Reading a nanobody interface on a copper-binding protein

Target, a copper-binding protein from Planctomycetota (possibly one domain of it): MQTSRRLLTLGIILGLGLAAGCQRGPSGKDAKGQSYELKGKVTAVDLKKPAVTLDHQDIPGLMKAMQMEFRVEDAKLLEGIKPGDEVKGELVKEDSGPVITRLQKTVREP

Starting nanobody: DVQLQASGGGSVQAGGSLRLSCVASQNISSFYSMGWYRQVPGSQRERVALIWGPLTFYAGSVEGRFTISRDNAKNSIYLQMNNLKPEDSAVYYCRADGKDSYWGQGTQVTVSS

Predicted complex (target, then binder):
Amino acid sequence: MQTSRRLLTLGIILGLGLAAGCQRGPSGKDAKGQSYELKGKVTAVDLKKPAVTLDHQDIPGLMKAMQMEFRVEDAKLLEGIKPGDEVKGELVKEDSGPVITRLQKTVREP
Amino acid sequence: DVQLQASGGGSVQAGGSLRLSCVASQNISSFYSMGWYRQVPGSQRERVALIWGPLTFYAGSVEGRFTISRDNAKNSIYLQMNNLKPEDSAVYYCRADGKDSYWGQGTQVTVSS
């Protein structure tokens, strides 16, 4: 008799090596228009996603300073933005997660 | 071509637990976010849980009872569902958002009182 074996070829695990555990985001209703100020330094730009990776400052009420990729609402927001630029902007909560809706270069005041 | 395969649904009595799994055909670190949605016939799909970067978000109706998690090494996300209620009965779908958005096939969860 034939044994049918459904082998999901899962790569064996390795475990939890990456200890960067998920944190619970702020509790709250999915209110349209809830927004956060964003400031940081650009480390990468992807015009096709479109997205920008920022080494961002603390975002009060959302998350601590870290480096991560943010989707942008419109690729035009990335025009003229390059790695190394200091930027400020706005994140707005949407169904697939926060998305950048405003982004502009800042110039350090002399 | 990204494929998402959801599994782990089934029938349980109210108060019970289930764990859903969603395995992606590619490295999930390439997605902007991943999450679980559910749909009851005649209604729109509603977001139940989301992982976005280092953060998780939950619908109010499941907060405290459901936990989403991610295992990058297994290209998977999970939904641990505790203290299930009849109103949690639905088809559950996983979703990934990156350059494009992808849905898994649904897995039925049925909670009887």
């Amino acid at each position: 008799m034939q044994t049918s074996r459904r082998l999901l070829t899962l790569g064996i695990i390795l475990g939890l090596g990456l200890a960067a555990g998920c944190q619970r985001g702020p509790s709250g209703k999915d209110a349209k228009g809830q927004s956060y100020e964003l400031k940081g330094k650009v480390t990468a730009v992807d015009l096709k996603k479109p997205a920008v990776t920022l080494d961002h400052q603390d975002i009060p009420g959302l998350m601590k300073a870290m480096q991560m990729e943010f989707r942008v609402e419109d690729a035009k927001l990335l025009e003229g933005i390059k790695p190394g630029d200091e930027v400020k902007g706005e994140l707005v909560k949407e169904d697939s997660g926060p998305v950048i809706t405003r982004l502009q270069k800042t110039v350090r005041e002399p | 071509d990204v494929q998402l395969q959801a599994s782990g649904g089934g029938s349980v009595q109210a108060g019970g637990s289930l764990r859903l799994s969603c395995v992606a055909s590619q490295n999930i670190s390439s997605f902007y976010s991943m999450g679980w949605y559910r749909q009851v016939p005649g209604s729109q799909r509603e977001r139940v849980a989301l992982i976005w970067g280092p953060l998780t978000f939950y619908a109010g109706s499941v907060e405290g009872r459901f936990t989403i998690s991610r295992d990058n090494a297994k290209n998977s996300i999970y939904l641990q569902m505790n203290n299930l209620k009849p109103e949690d009965s639905a088809v559950y779908y996983c979703r990934a958002d990156g350059k494009d958005s992808y849905w898994g096939q649904g897995t039925q969860v049925t909670v009887s009182s």

The site on the target combines strand residues, including Met66, Met68, Phe70, Arg71, Lys93 and Pro98, with loop residues Lys49, Leu62, Met63 and Glu94 through Gly97. Nanobody positions are numbered sequentially, without an antibody scheme. Every structure and binding outcome here is computed, and none is measured. Each step mutates the baseline, the best binder so far, and is compared with it.

1. Problem: The binder's Ser33, in CDR1, hydrogen-bonds to the backbone of target Ser96. True or false: p.Ser33Gly would cost predicted binding. Solution: True, and the loss is large. Gly33 has no steady contact, and the binder docks differently. The missing hydroxyl probably anchors the original pose.

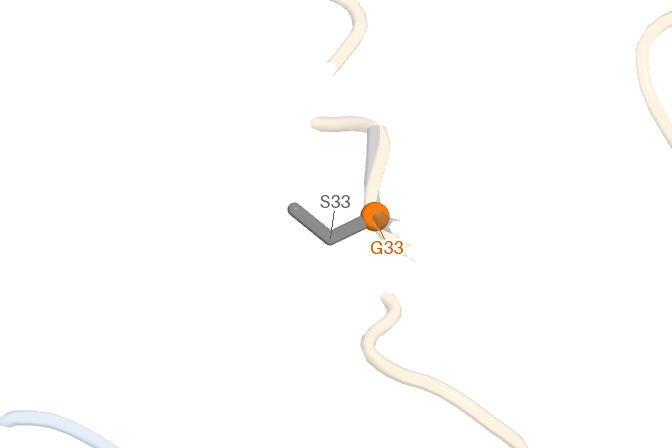
p.Ser33Gly, with the old binder overlaid on the new pose and no target residue in range; close-ups show old side chains gray, new ones orange and target residues blue. Here and below, any dashes link polar atoms that lie close in one sampled model; a bond that most other predictions lack is treated as absent in the text.

2. Problem: In CDR2, Gly53 grazes target Met68 and Phe57 rests on target Lys93. Is the variant with p.Gly53Ser and p.Phe57Trp a weaker or stronger partner? Solution: Far weaker, the model suggests. No reliable pose emerges. Both mutations add bulk, and either could be responsible.

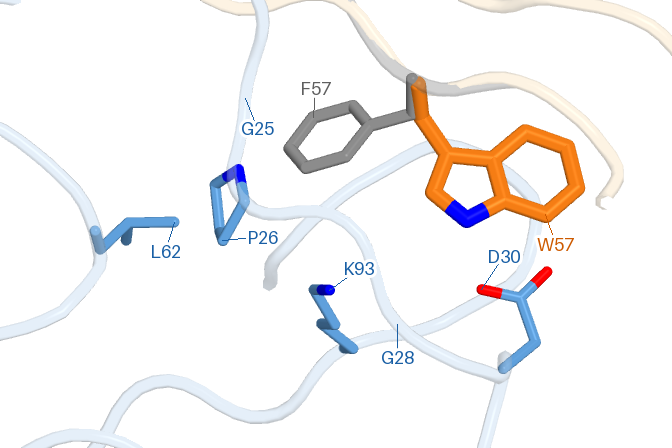
p.Phe57Trp overlaid on the earlier pose, near target Pro26, Leu62 and Lys93.

3. Problem: Ser30, in CDR1, only brushes target Lys49. Does p.Ser30Phe improve binding, or is it a liability? Solution: It is a major predicted liability, leaving the docking uncertain. So light a contact does not explain the loss; the large ring may disturb the loop.

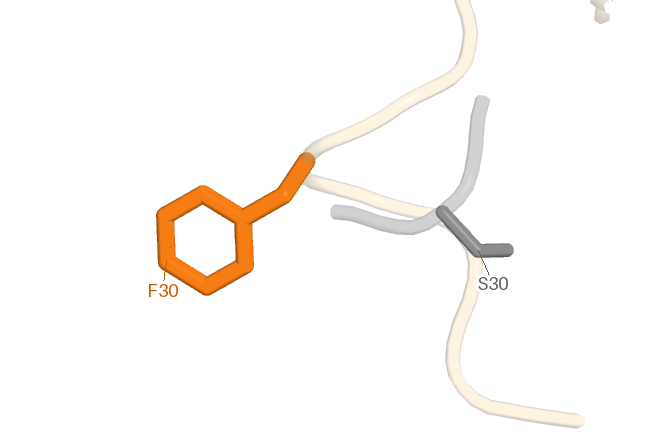
p.Ser30Phe overlaid on the earlier pose, with no target residue close enough to draw.

4. Problem: Gly53 lies just within reach of target Met68. True or false: p.Gly53Ile would weaken the modelled complex. Solution: True, severely, and no convincing pose remains. A branched side chain may not fit, or the CDR2 turn may need glycine's backbone freedom.

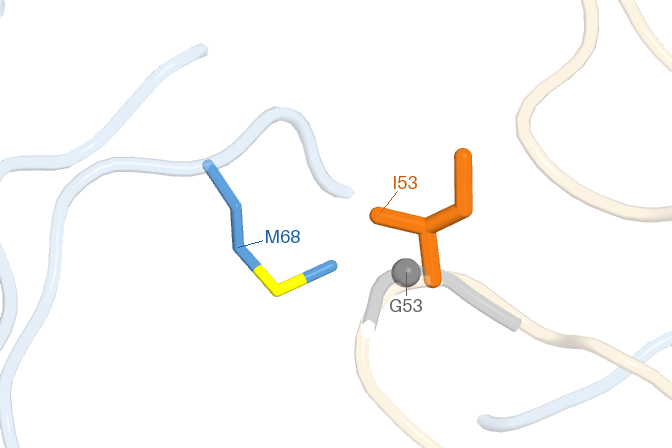
p.Gly53Ile overlaid on the earlier pose, beside target Met68.

5. Problem: Thr56, in CDR2, has no steady contact, while Lys99, in CDR3, leans on target Lys49. Do p.Thr56Ser and p.Lys99Pro together make a weaker or stronger partner? Solution: Stronger, by prediction, and this becomes the baseline. Ser56 stays free and Pro99 only skims Lys49, but in the shifted pose binder Tyr32 gains Lys49 and binder Phe57 gains target Leu62. Separating two positive charges may help, though neither mutation can be credited alone.

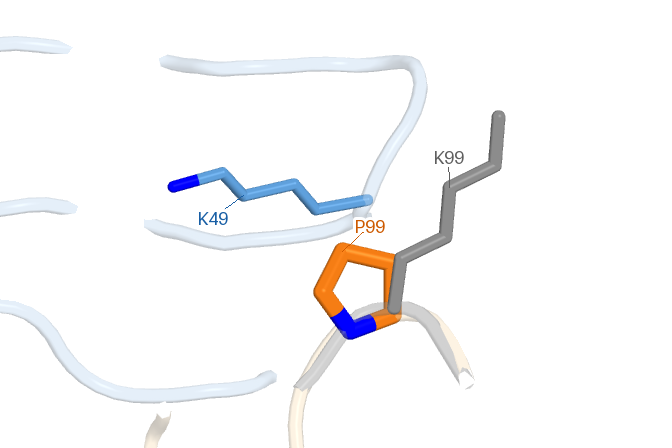
p.Lys99Pro and target Lys49, with the old binder overlaid on the new pose.

6. Problem: Leu50, in CDR2, sits against target Ser96. Is p.Leu50Ile a help or a liability? Solution: A liability, in the model. Ile50 keeps that contact as the pose moves. Binder Tyr32 and Trp52 gain hydrogen bonds to target Arg71 and the Pro98 backbone respectively, while Tyr32 loses Lys49. These exchanges do not clearly explain the decline; branching nearer the backbone may fit less well.

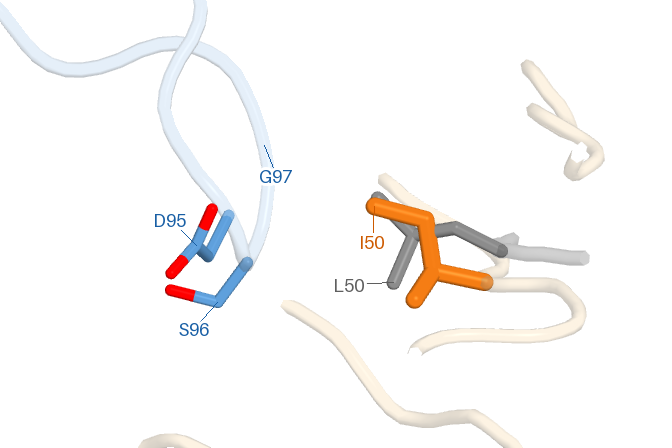
p.Leu50Ile beside target Asp95, Ser96 and Gly97.

7. Problem: Pro54, in CDR2, nestles among target Met63, Met66 and Met68. True or false: p.Pro54Gly would sacrifice predicted binding. Solution: True, much of it, and the binder finds no dependable placement. Proline's rigid, nonpolar ring probably both shapes the turn and fills the methionine patch.

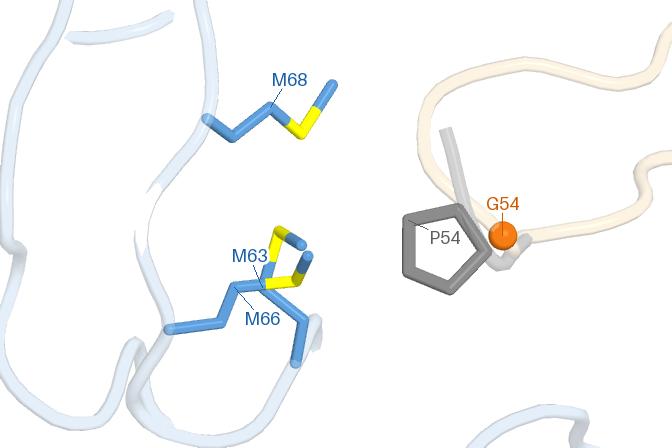
p.Pro54Gly overlaid on the earlier pose, among target Met63, Met66 and Met68.

8. Problem: Tyr58, in CDR2, makes no lasting target contact. Is the p.Tyr58Asn variant weaker or stronger? Solution: Apparently neither; predicted binding is about level, and the baseline keeps Tyr58. The pose shifts, but Asn58 is equally unengaged, suggesting the ring contributes little.

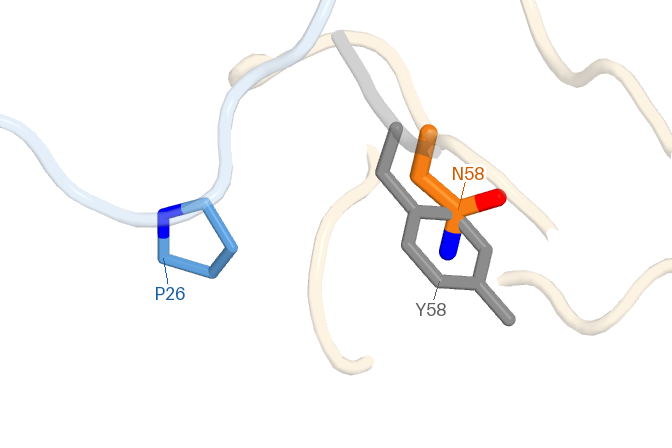
p.Tyr58Asn near target Pro26.

9. Problem: Phe57 now lies against target Leu62, Lys93 and Pro98. Does p.Phe57Tyr improve binding or harm it? Solution: It is predicted to do great harm. The binder shifts, and Tyr57 retains only Lys93. A hydroxyl likely suits this largely nonpolar niche poorly.

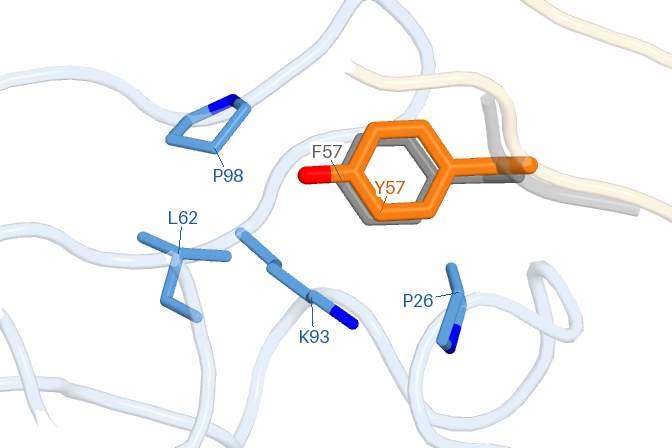
p.Phe57Tyr with target Pro26, Leu62, Lys93 and Pro98.

10. Problem: Gly53 still lightly touches target Met68. True or false: p.Gly53Glu would reduce computed binding. Solution: True, sharply, with no trustworthy pose. Since both charged glutamate and nonpolar isoleucine fare badly, space or backbone geometry seems to matter more than polarity.

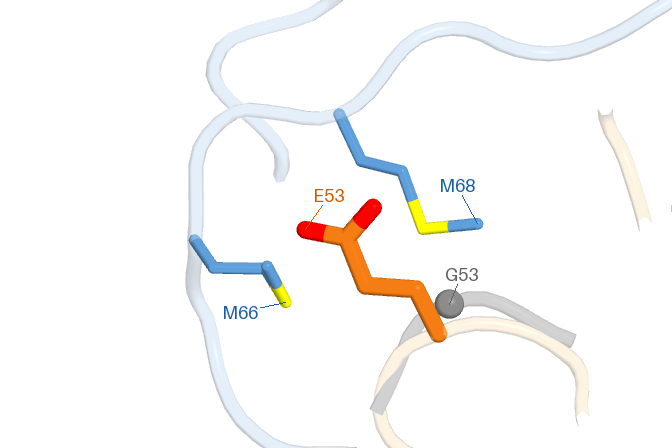
p.Gly53Glu overlaid on the earlier pose, near target Met66 and Met68.

11. Problem: In CDR2, Leu50 contacts target Ser96, and Leu55 covers target Leu62 and Met63. Do p.Leu50Asn and p.Leu55Ile give a weaker or stronger partner? Solution: Much weaker, it appears from the model, which cannot settle on a pose. One mutation adds polarity and the other reshapes a hydrophobic contact; their effects cannot be separated.

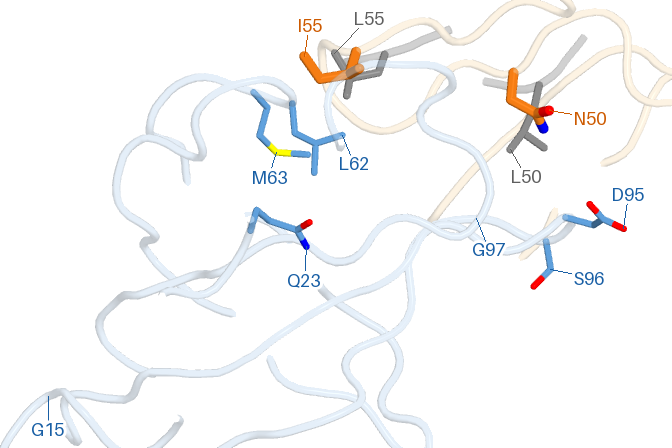
p.Leu50Asn and p.Leu55Ile with target Leu62, Met63, Asp95 and Ser96.

12. Problem: Ser56 has no stable partner on the target. Is p.Ser56Phe an improvement or a liability? Solution: A predicted liability. The pose moves and Phe56 finds no partner either, so contacts do not explain the result. The ring may simply leave hydrophobic surface exposed.

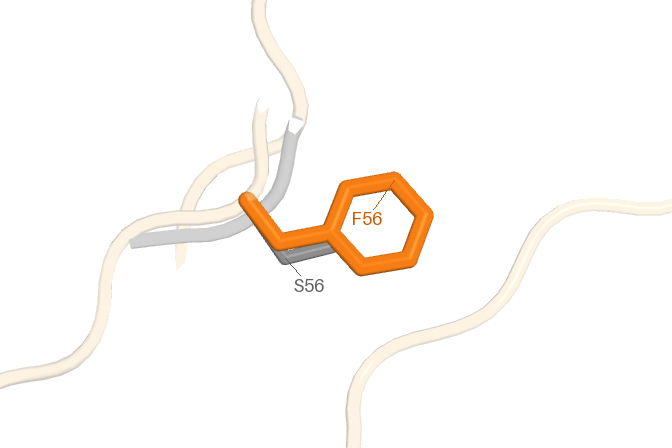
p.Ser56Phe, with the old binder overlaid on the new pose and no target residue in range.

13. Problem: Ser33 hydrogen-bonds to the target's Ser96 backbone. True or false: p.Ser33His would cost predicted binding. Solution: True, heavily, and the docking becomes uncertain. Histidine can form hydrogen bonds but is probably too large here. Alongside the glycine result, this suggests a need for a small polar side chain.

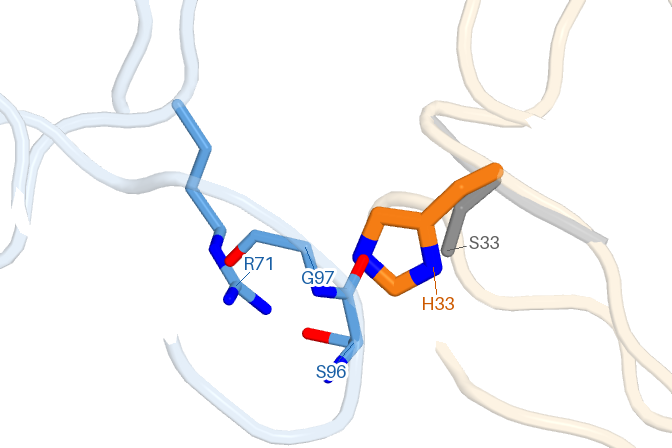
p.Ser33His overlaid on the earlier pose, near target Arg71, Ser96 and Gly97.

14. Problem: Tyr32, in CDR1, lies against target Lys49 and Arg71, and Gly53 borders target Met68. Do p.Tyr32Gln and p.Gly53Trp make the binder weaker or stronger? Solution: Far weaker in the prediction, with no credible pose. Losing the aromatic ring may hurt, but earlier results at position 53 suggest tryptophan alone could account for this.

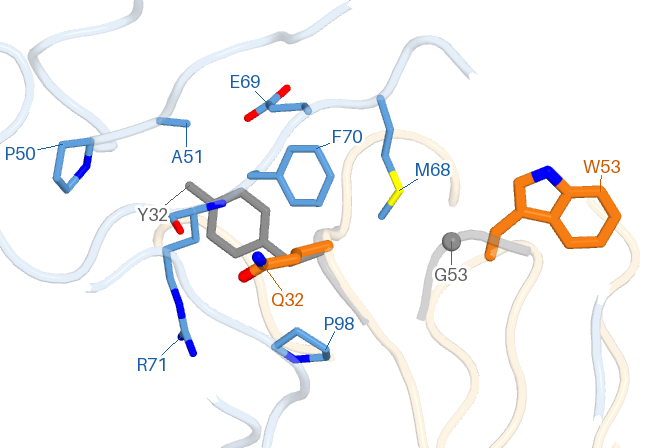
p.Tyr32Gln and p.Gly53Trp overlaid on the earlier pose, near target Met68, Phe70, Arg71 and Pro98.

15. Problem: Phe57 touches target Leu62, Lys93 and Pro98, while Tyr58 is unengaged. Does pairing p.Phe57Tyr with p.Tyr58Asp help or hinder? Solution: It hinders modelled binding. In a shifted pose, Tyr57 moves to target Gly25 and Asp58 forms a salt bridge with target Arg24. Binder Tyr32 trades Lys49 for a hydrogen bond to the target's Pro98 backbone. The loss is milder than with Tyr57 alone, so the salt bridge may partly compensate.

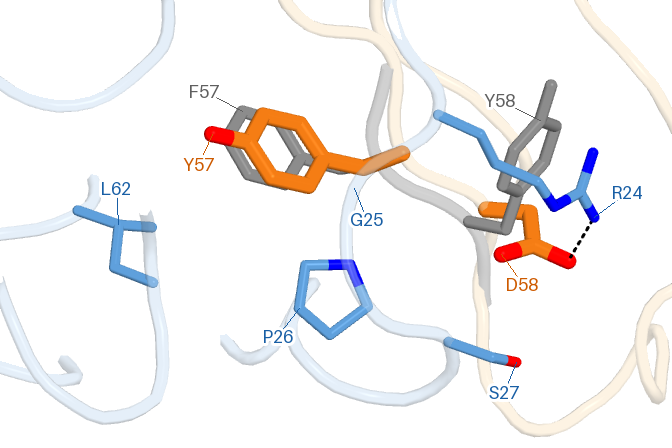
p.Phe57Tyr and p.Tyr58Asp near target Arg24, Gly25 and Leu62, with the old binder overlaid on the new pose.

16. Problem: Asp97, in CDR3, rests on target Ser96. True or false: p.Asp97Asn would cost predicted binding. Solution: False; it gains binding and becomes the baseline. Asn97 keeps Ser96. As the pose adjusts, binder Arg95 forms a salt bridge with target Asp95, although binder Trp52 loses target Gly97. Removing a negative charge near that acidic loop plausibly eases repulsion and frees the arginine.

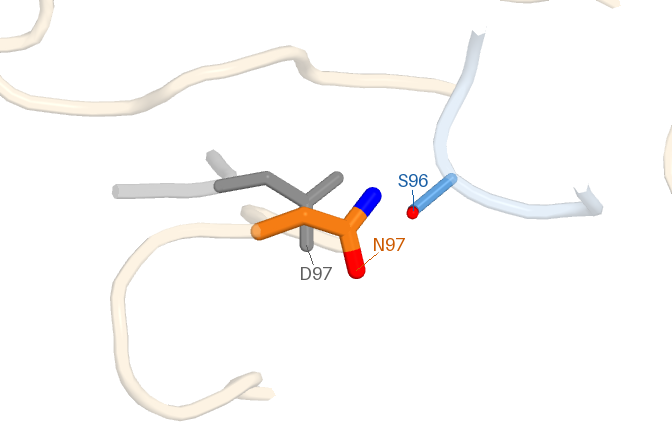
p.Asp97Asn beside target Ser96.

17. Problem: Pro54 contacts the three target methionines, and Pro99 grazes target Lys49. Do p.Pro54Arg and p.Pro99Lys yield a weaker or stronger partner? Solution: Much weaker, by computation. Arg54 merely brushes Met68, and Lys99 holds nothing steadily. With the shift, binder Leu55 swaps target Leu62 for Met66, and binder Phe57 loses Lys93 and Pro98. New hydrogen bonds from binder Tyr32 to target Arg71 and Ser96 do not compensate. Charge on the methionine patch is a likely cause, though Lys99 may contribute.

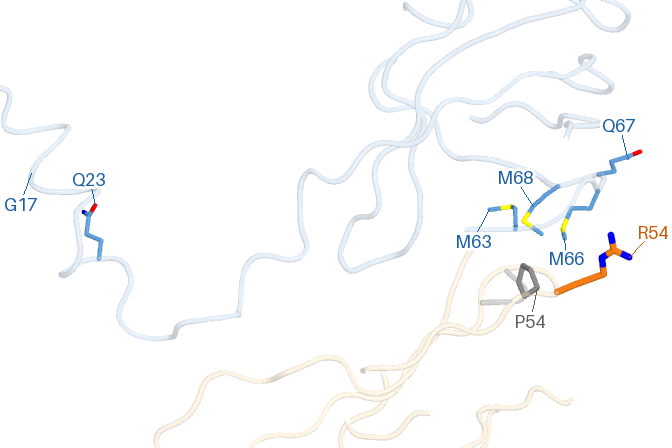
p.Pro54Arg with target Met63, Met66 and Met68.

18. Problem: Gly98, in CDR3, makes faint contact with target Arg71. Does p.Gly98Thr improve binding, or is it a liability? Solution: It improves predicted binding and joins the baseline. The pose shifts, and the backbone of Thr98 hydrogen-bonds to Arg71. Threonine may restrict the loop to a shape that presents this bond.

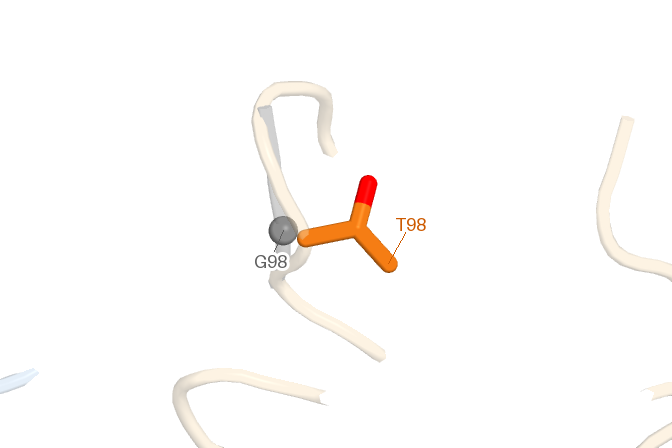
p.Gly98Thr, with the old binder overlaid on the new pose and no target residue close enough to draw.

19. Problem: Asn97 sits against target Ser96. True or false: p.Asn97Asp would weaken predicted binding. Solution: True, so Asn97 stays. Asp97 still touches Ser96, but the pose shifts and binder Tyr37 loses its hydrogen bond to the backbone of target Asp95. This again suggests that negative charge is unwelcome here.

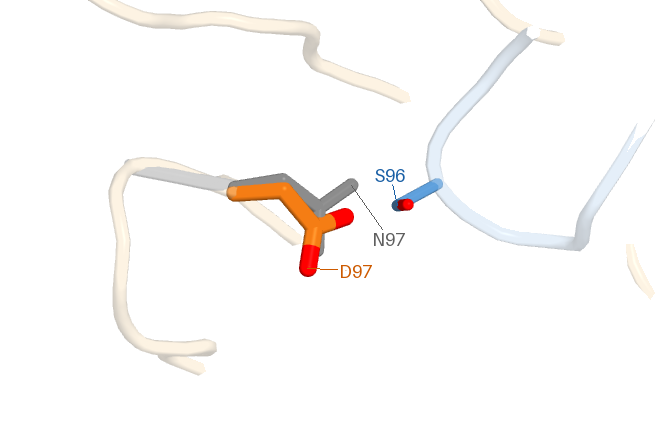
p.Asn97Asp and target Ser96, with the old binder overlaid on the new pose.

The best design comes from step 18 and carries p.Thr56Ser, p.Asp97Asn, p.Gly98Thr and p.Lys99Pro. Its interface is modelled with confidence, and its predicted binding is far better than the starting nanobody's.

Final sequence: DVQLQASGGGSVQAGGSLRLSCVASQNISSFYSMGWYRQVPGSQRERVALIWGPLSFYAGSVEGRFTISRDNAKNSIYLQMNNLKPEDSAVYYCRANTPDSYWGQGTQVTVSS

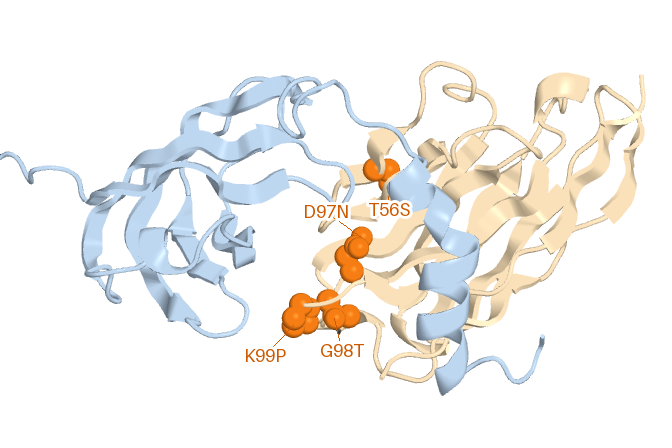
The final complex, with the target pale blue, the binder pale orange and side chains that differ from the start as orange spheres.

The predictions favor a closely fitted nonpolar CDR2. The binder's Trp52, never varied, covers target Met63, Met68, Phe70 and Pro98. Pro54 fills the methionine patch, Leu55 meets Leu62 and Met63, and Phe57 lies on Leu62, Lys93 and Pro98. Binder Tyr32 adds an aromatic contact with target Phe70 and Arg71.

At the target's Glu94 to Ser96 loop, they favor hydrogen-bond donors and positive charge: binder Ser33, framework Tyr37 and Arg47, Arg95 and neutral Asn97, with Leu50 packed alongside. Thr98 supplies a backbone bond to target Arg71, and Ser56 and Pro99 are supported only as a pair. They disfavor replacing the binder's Gly53 or Pro54, shrinking or enlarging Ser33, isoleucine at 50, phenylalanine at 30 or 56, a hydroxyl on the ring at 57, and negative charge at 97.